Engineer: The target is a HIT domain-containing protein from Cardiobacteriaceae.

Target sequence: MSDTIFHKILAGEIPCAKIYEDDNLFSFMDAFPQSKGHSLIIPKRFATDLLDVDPASLQHIITFSQKLARAQKQALQADGIRVVQYNGEAAGQSVFYYHMHLIPMWAGKTLGSHGKGAADLAELRDTADAIRAALTN

Starting minibinder: SIEEEVEKLNAKYLGEEAAGKDVYALKVETEDGRILYFLFNKNAGFSEEEIYEFIRKDVKEYLRENR

Predicted complex (target, then binder):
Amino acid sequence: MSDTIFHKILAGEIPCAKIYEDDNLFSFMDAFPQSKGHSLIIPKRFATDLLDVDPASLQHIITFSQKLARAQKQALQADGIRVVQYNGEAAGQSVFYYHMHLIPMWAGKTLGSHGKGAADLAELRDTADAIRAALTN
Amino acid sequence: SIEEEVEKLNAKYLGEEAAGKDVYALKVETEDGRILYFLFNKNAGFSEEEIYEFIRKDVKEYLRENR
Repeated sequence: MSDTIFHKILAGEIPCAKIYEDDNLFSFMDAFPQSKGHSLIIPKRFATDLLDVDPASLQHIITFSQKLARAQKQALQADGIRVVQYNGEAAGQSVFYYHMHLIPMWAGKTLGSHGKGAADLAELRDTADAIRAALTN
Repeated sequence: SIEEEVEKLNAKYLGEEAAGKDVYALKVETEDGRILYFLFNKNAGFSEEEIYEFIRKDVKEYLRENR
């Protein structure tokens, strides 16, 4: 693939569980989640990592991340939200399209990494629907 | 086979493609010529039957939704 998987998700070439979209950003469920509800936010204007992303996109992303985190807590009864980004391969970045992770956390539960990808998409879409509903109330 | 199961959906299987370090894609061409990629974790240990079930249920659904 010459494009990243996030380019293909934005193009509709990789089926995903969408949470929210506007002119500036796209938010969807991680196909290989560390926890139930693990969500991503990407800018529509391509950037490789934090060092490359334009300031306006950063402002949209951080502002939306607050709304998304609140919706995750409400919809999933999460005790906390871990917000993470990896910038550069040495820091753990594996998809070179800037993205922010929002990972719901519950007291006493450990993170998993057993997501199957596309085979889980129906379940991911159900979770995305619940989060989306919480965004709009 | 994967190809046979995809053909039953009136689509064309174009093979596997690497999509990252631990991620691969099953590549499918729709009847109307669009290319779809279905991402899987290499380390999930899918059996042949699990892949067939995914094709029979989930790929079929996605082909209908993304027309």

All structures and binding effects here are computed, and would need experiments to confirm them.

Is there any binding penalty from the binder mutations L36Y, L39S, F40Q and N41V?

Analyst: Yes, a large predicted penalty, so the starting design remains the current lead. All four sit in binder strand 3, where L36 touches target E13, F40 target A118, and N41 target F32. L39 packs against target I5 and I14, and its backbone hydrogen-bonds to that of target A118. The variant has no reliable pose. Serine may leave the nonpolar patch uncovered, though the mutations cannot be judged separately.

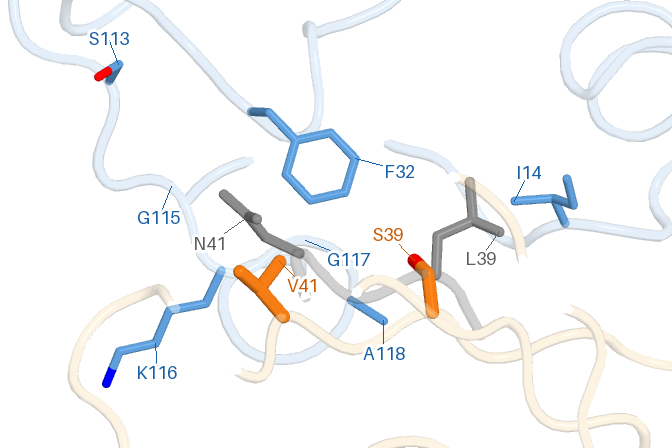
L39S and N41V laid onto the earlier pose near target I14, F32 and A118, with old side chains gray, new ones orange and target residues blue. Throughout, dashed lines are the polar contacts of just the one model drawn; only those that persist from model to model count as bonds in the text.

Engineer: Real talk, are A19E, F46P and E65P bad news for binding?

Analyst: Yes, predicted binding suffers badly, and the binder's placement becomes uncertain. In the current lead, loop residue A19 grazes target I5, loop residue F46 rests on target K116 and A119, and E65 forms a salt bridge with target R125. Proline at 65 removes that charge and might also distort the end of helix 2.

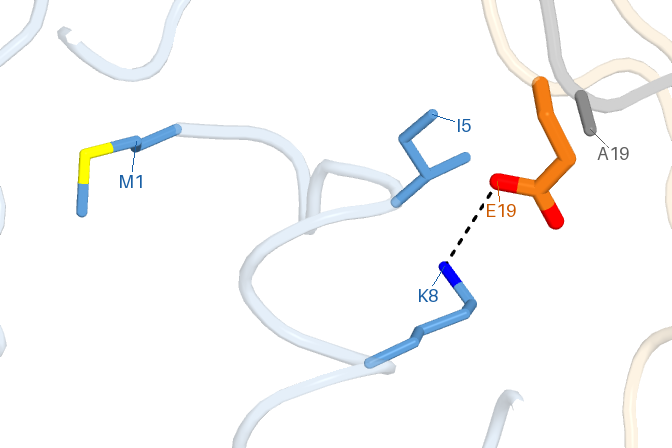
A19E with target M1, I5 and K8.

Engineer: Do V23F, F54E and E65A compromise recognition of the target?

Analyst: Yes, modelled recognition is severely compromised, with no dependable pose. Beforehand, V23 in strand 2 meets target F32, and F54 in helix 2 covers target A118 and A119. Glutamate at 54 could be repelled by nearby target D120, while alanine at 65 cannot keep the salt bridge.

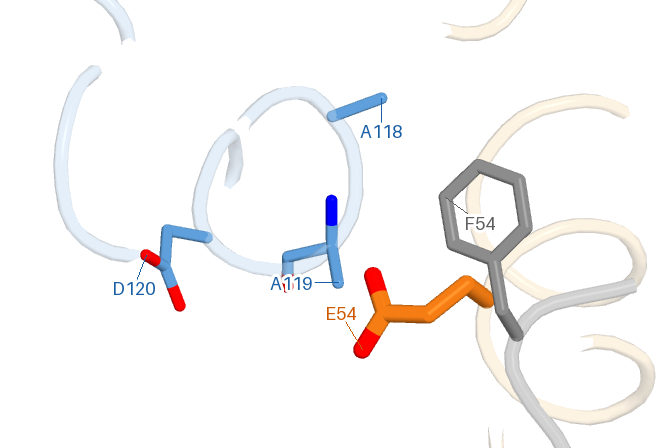
F54E laid onto the earlier pose beside target A118, A119 and D120.

Engineer: Does binding get worse or better with G20T, F54N and E65Y?

Analyst: Better, by prediction, and this becomes the current lead. Loop residue T20 brushes target S94 and V95, where glycine had no stable contact. N54 only skims the alanines that F54 covered, and Y65 trades the salt bridge for a light touch on target R125.

Elsewhere, binder L39 gains target F32, while binder F38 and L39 lose their contacts with target A118. Binder D58 now hydrogen-bonds to the target L121 backbone but sits near the like charge of target D120. The gain may reflect this overall resettling.

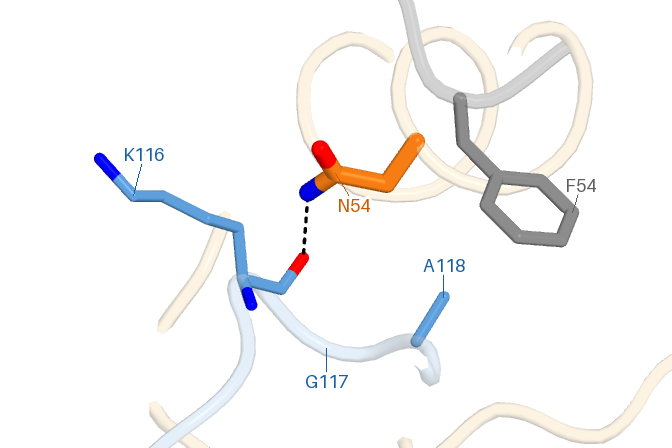
F54N near target K116, G117 and A118, with the old binder laid onto the new pose.

Engineer: Any binding penalty from R34S, L36S, E61M and Y62W?

Analyst: Yes, a heavy one is predicted. In the current lead's strand 3, R34 hydrogen-bonds to the target G12 backbone and L36 lies against target E13. In helix 2, E61 meets target A122 and Y62 target P15. The serines may be too short to maintain the strand's contacts, but there is no trustworthy pose to check.

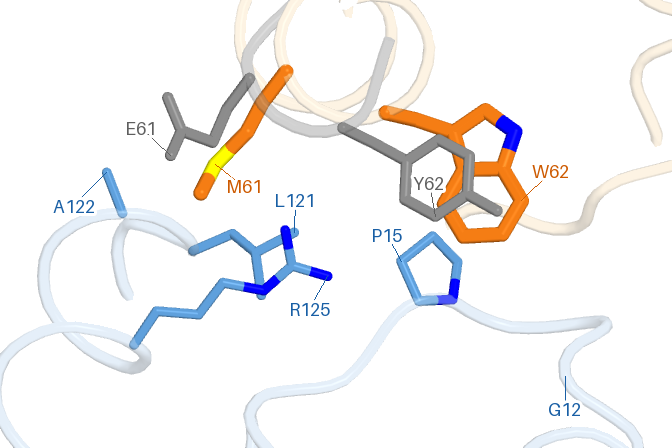
E61M and Y62W with target P15, L121, A122 and R125.

Engineer: Are A19S, T20Y, Y37K and N66R bad news for binding?

Analyst: Yes, computed binding falls sharply, and no clear pose emerges. Binder A19 touched target M1, T20 made only glancing contact, and N66 had no steady partner. Y37 in strand 3 lay against target M1, K8, E13 and I14, pairing backbones with E13. Lysine there plausibly sacrifices aromatic packing and brings positive charge toward target K8.

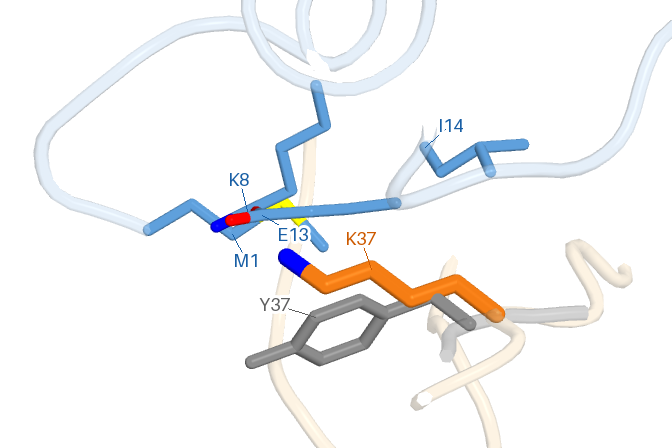
Y37K laid onto the earlier pose among target M1, K8, E13 and I14.

Engineer: Do I2L and E50D compromise recognition?

Analyst: No, predicted recognition improves, and both carry forward. Neither position, in helix 1 and helix 2 respectively, contacts the target steadily before or after. Binder E61 gains a salt bridge with target R125, which may help, but the contacts do not show how these mutations would cause it.

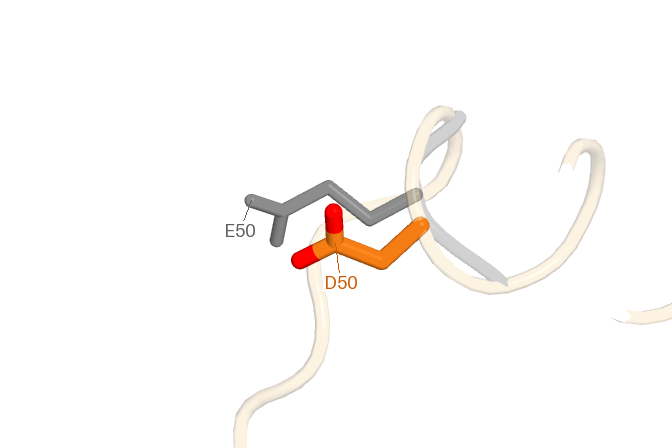
E50D, with no target residue close enough to be drawn.

Engineer: Is binding worse or better with L39M and N54W?

Analyst: Much worse, the prediction says, with no settled pose. Binder L39 fitted against target I5, I14 and F32, while N54 just reached target A118. Flexible methionine may fill that patch less well than branched leucine, or tryptophan may fit poorly beside the target loop.

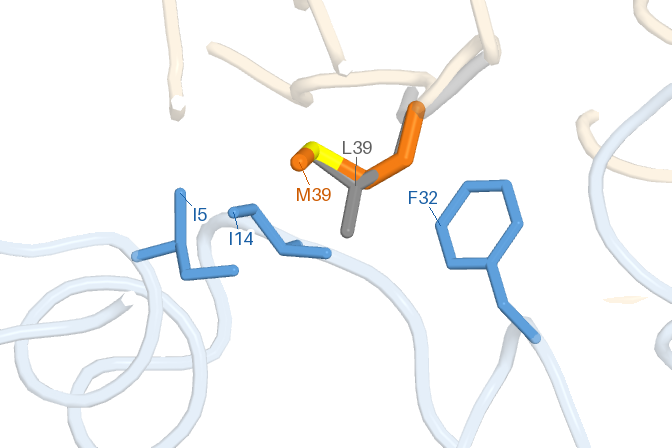
L39M with target I5, I14 and F32.

Engineer: Do R34K, K57R and Y62W carry a binding penalty?

Analyst: Yes, a penalty is predicted. Binder position 34 still grazes target G12, and 62 still rests on target P15. In helix 2, K57 only brushed target D120, whereas R57 packs against it and hydrogen-bonds to the target A118 backbone. These contacts do not explain the decline.

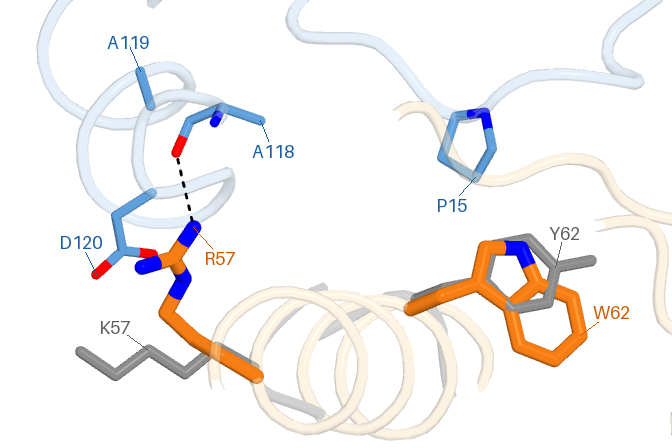
K57R and Y62W with target P15, A118 and D120.

Engineer: Frankly, are V23I, F46P, D58N and Y62W bad news for binding?

Analyst: No, good news: predicted binding rises greatly, making this the current lead. I23, P46 and W62 keep their predecessors' target partners: F32, the K116 and G117 pair, and P15, respectively. N58 retains the hydrogen bond to the target L121 backbone, packs against that residue, and adds a bond to the target A119 backbone. Binder N54 also bonds to that A119 backbone and settles onto target A118, while binder A19 gains target I5.

Asparagine at 58 plausibly relieves repulsion from target D120 while supplying a hydrogen-bond donor, although no variant isolates it.

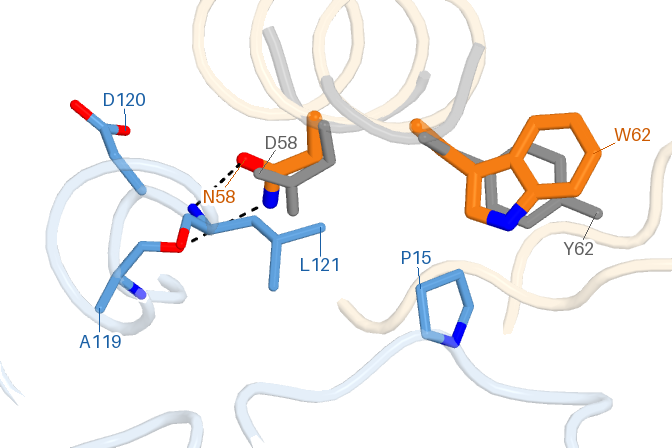
D58N and Y62W with target P15, A119, D120 and L121.

Engineer: Do A19M, E29R and R34K compromise recognition?

Analyst: Yes, modelled recognition weakens. M19 keeps target I5 but exchanges target M1 for K8. Position 29 in strand 2 stays out of steady contact, and K34 gains a faint touch on target G12. None of this identifies a clear cause.

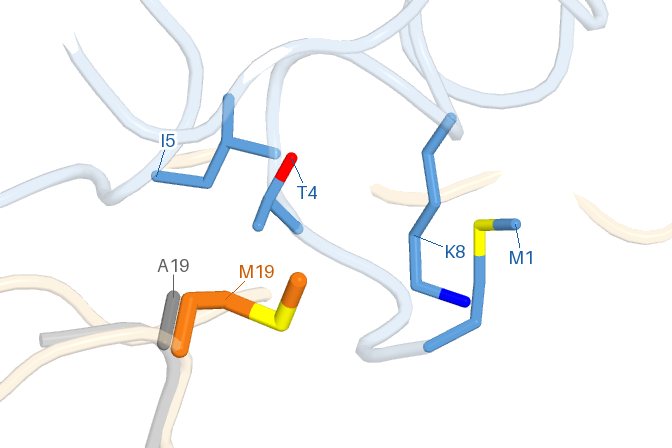
A19M with target M1, I5 and K8.

Engineer: Does binding get worse or better with A19M, G45E and N58Q?

Analyst: It is expected to get far worse. M19 makes the same exchange, and loop position 45 has no stable partner either way. Q58 loses asparagine's bonds to the target backbone and merely skims target P15 and L121. Binder N54 also loses its bonds to target A119 and D120. Glutamine's extra carbon may misplace the amide, and new packing elsewhere, such as binder I23 on target I5, apparently cannot compensate.

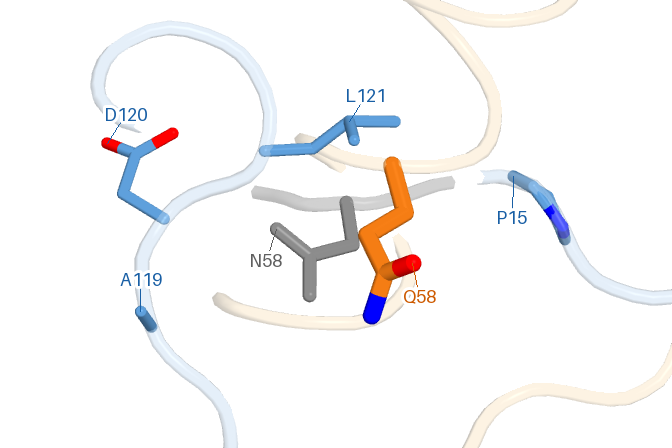
N58Q with target P15, A119, D120 and L121.

Engineer: Any binding penalty from A19I, P46F, N54H and Y65E?

Analyst: Yes, a steep computed penalty, leaving the pose unresolved. Positions 46 and 65 revert to their starting residues, and isoleucine adds bulk where binder A19 met target M1 and I5. N54 was hydrogen-bonded to target D120 and the backbone of target A118 and A119, an arrangement histidine's ring may not reproduce.

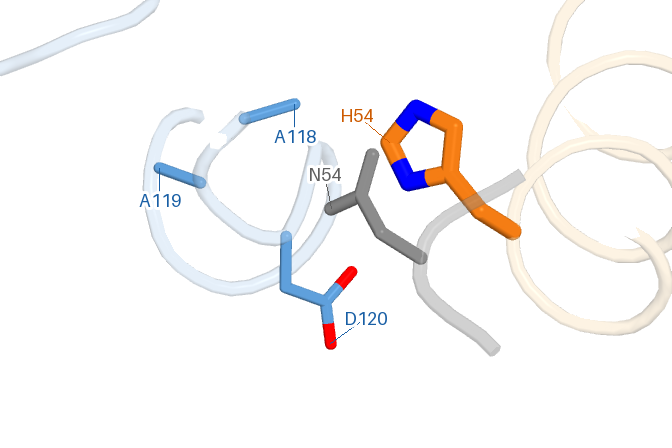
N54H with target A118, A119 and D120.

Engineer: Are A19M, K21P and K57R bad news for binding?

Analyst: Yes, predicted binding suffers. M19 again swaps target M1 for K8, and R57 preserves lysine's salt bridge with target D120 while adding packing. Position 21 makes no steady contact, though proline could reshape its loop, and binder N41 loses target F32. Every variant containing A19M has fallen behind, but always alongside other mutations.

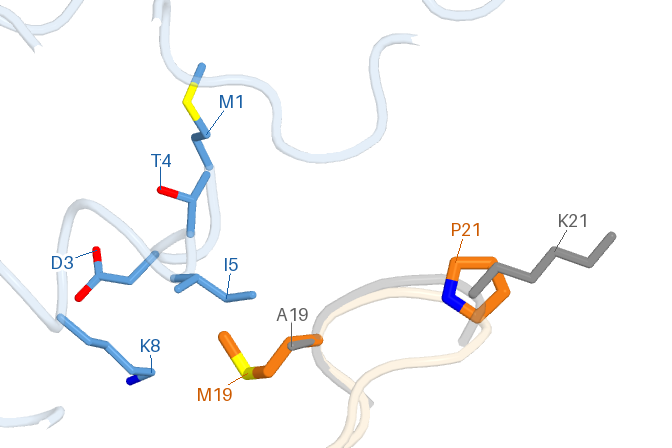
A19M and K21P with target M1, D3, I5 and K8.

Engineer: Do N54Y and N58R compromise recognition?

Analyst: Yes, predicted recognition deteriorates greatly, with no credible pose. Both binder asparagines hydrogen-bonded to the target loop from A118 to L121. The larger replacements probably cannot position their polar groups against that backbone in the same way.

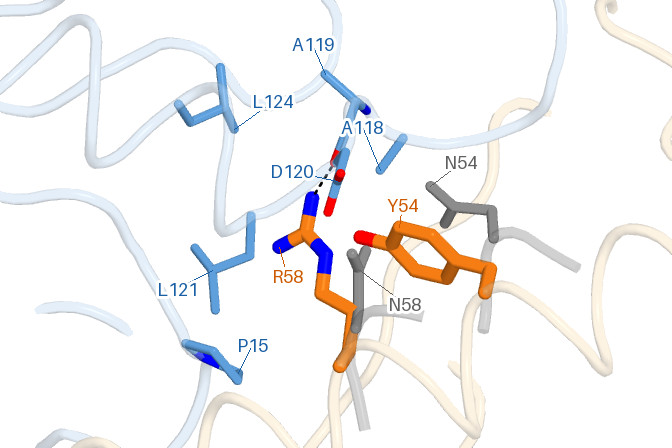
N54Y and N58R with target A118, A119, D120 and L121.

Engineer: Is binding worse or better with L36N and N58W?

Analyst: Worse, according to the prediction. L36 packed against target E13, whereas N36 only brushes target G12 and E13. W58 spreads across target P15, A31, A118, L121 and L124, keeping the backbone bond to A119 but not to L121. Binder N54 loses its bonds to target A119 and D120, and binder A19 loses target I5. The broader packing seems not to repay these losses.

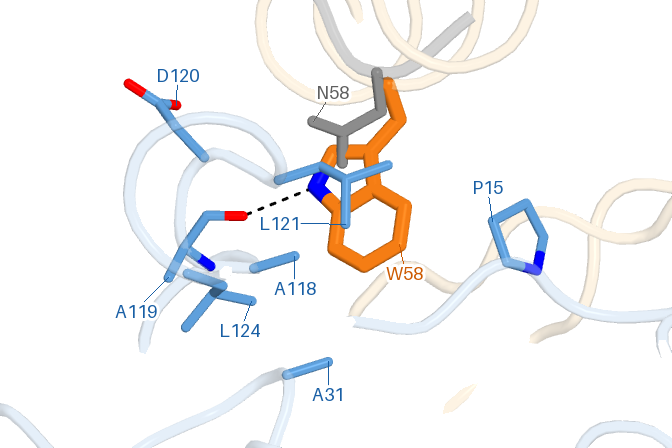
N58W with target P15, A31, A118, A119, L121 and L124.

Engineer: Which design comes out best overall?

Analyst: The one carrying I2L, G20T, V23I, F46P, E50D, F54N, D58N, Y62W and E65Y. Its predicted binding is far better than the start's, and its interface is modelled with confidence.

Final sequence: SLEEEVEKLNAKYLGEEAATKDIYALKVETEDGRILYFLFNKNAGPSEEDIYENIRKNVKEWLRYNR

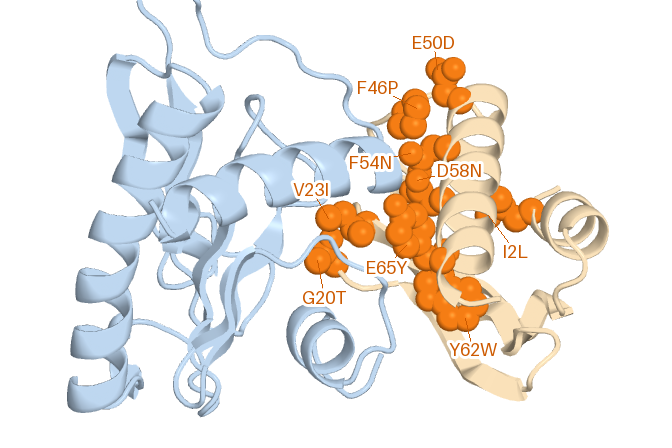
The final complex, with the target pale blue, the binder pale orange and side chains that differ from the start as orange spheres.

Engineer: What does this target want from a binder?

Analyst: The predictions favor a nonpolar and aromatic strand: binder L36 and Y37 along target E13, with Y37 pairing backbones, F38 on target P15, and L39 against target I5, I14 and F32. Binder I23 and W62 extend that packing, with small A19 at its edge.

Along helix 2, they favor short, neutral amides at 54 and 58 that hydrogen-bond to the target backbone between A118 and L121. Complementary charges sit alongside, with binder K57 facing target D120 and binder E61 facing target R125.

They disfavor stripping the strand's packing side chains, placing acids near target D120, and enlarging binder A19, N54 or N58. Because every variant combines mutations, each preference at a single position remains an inference.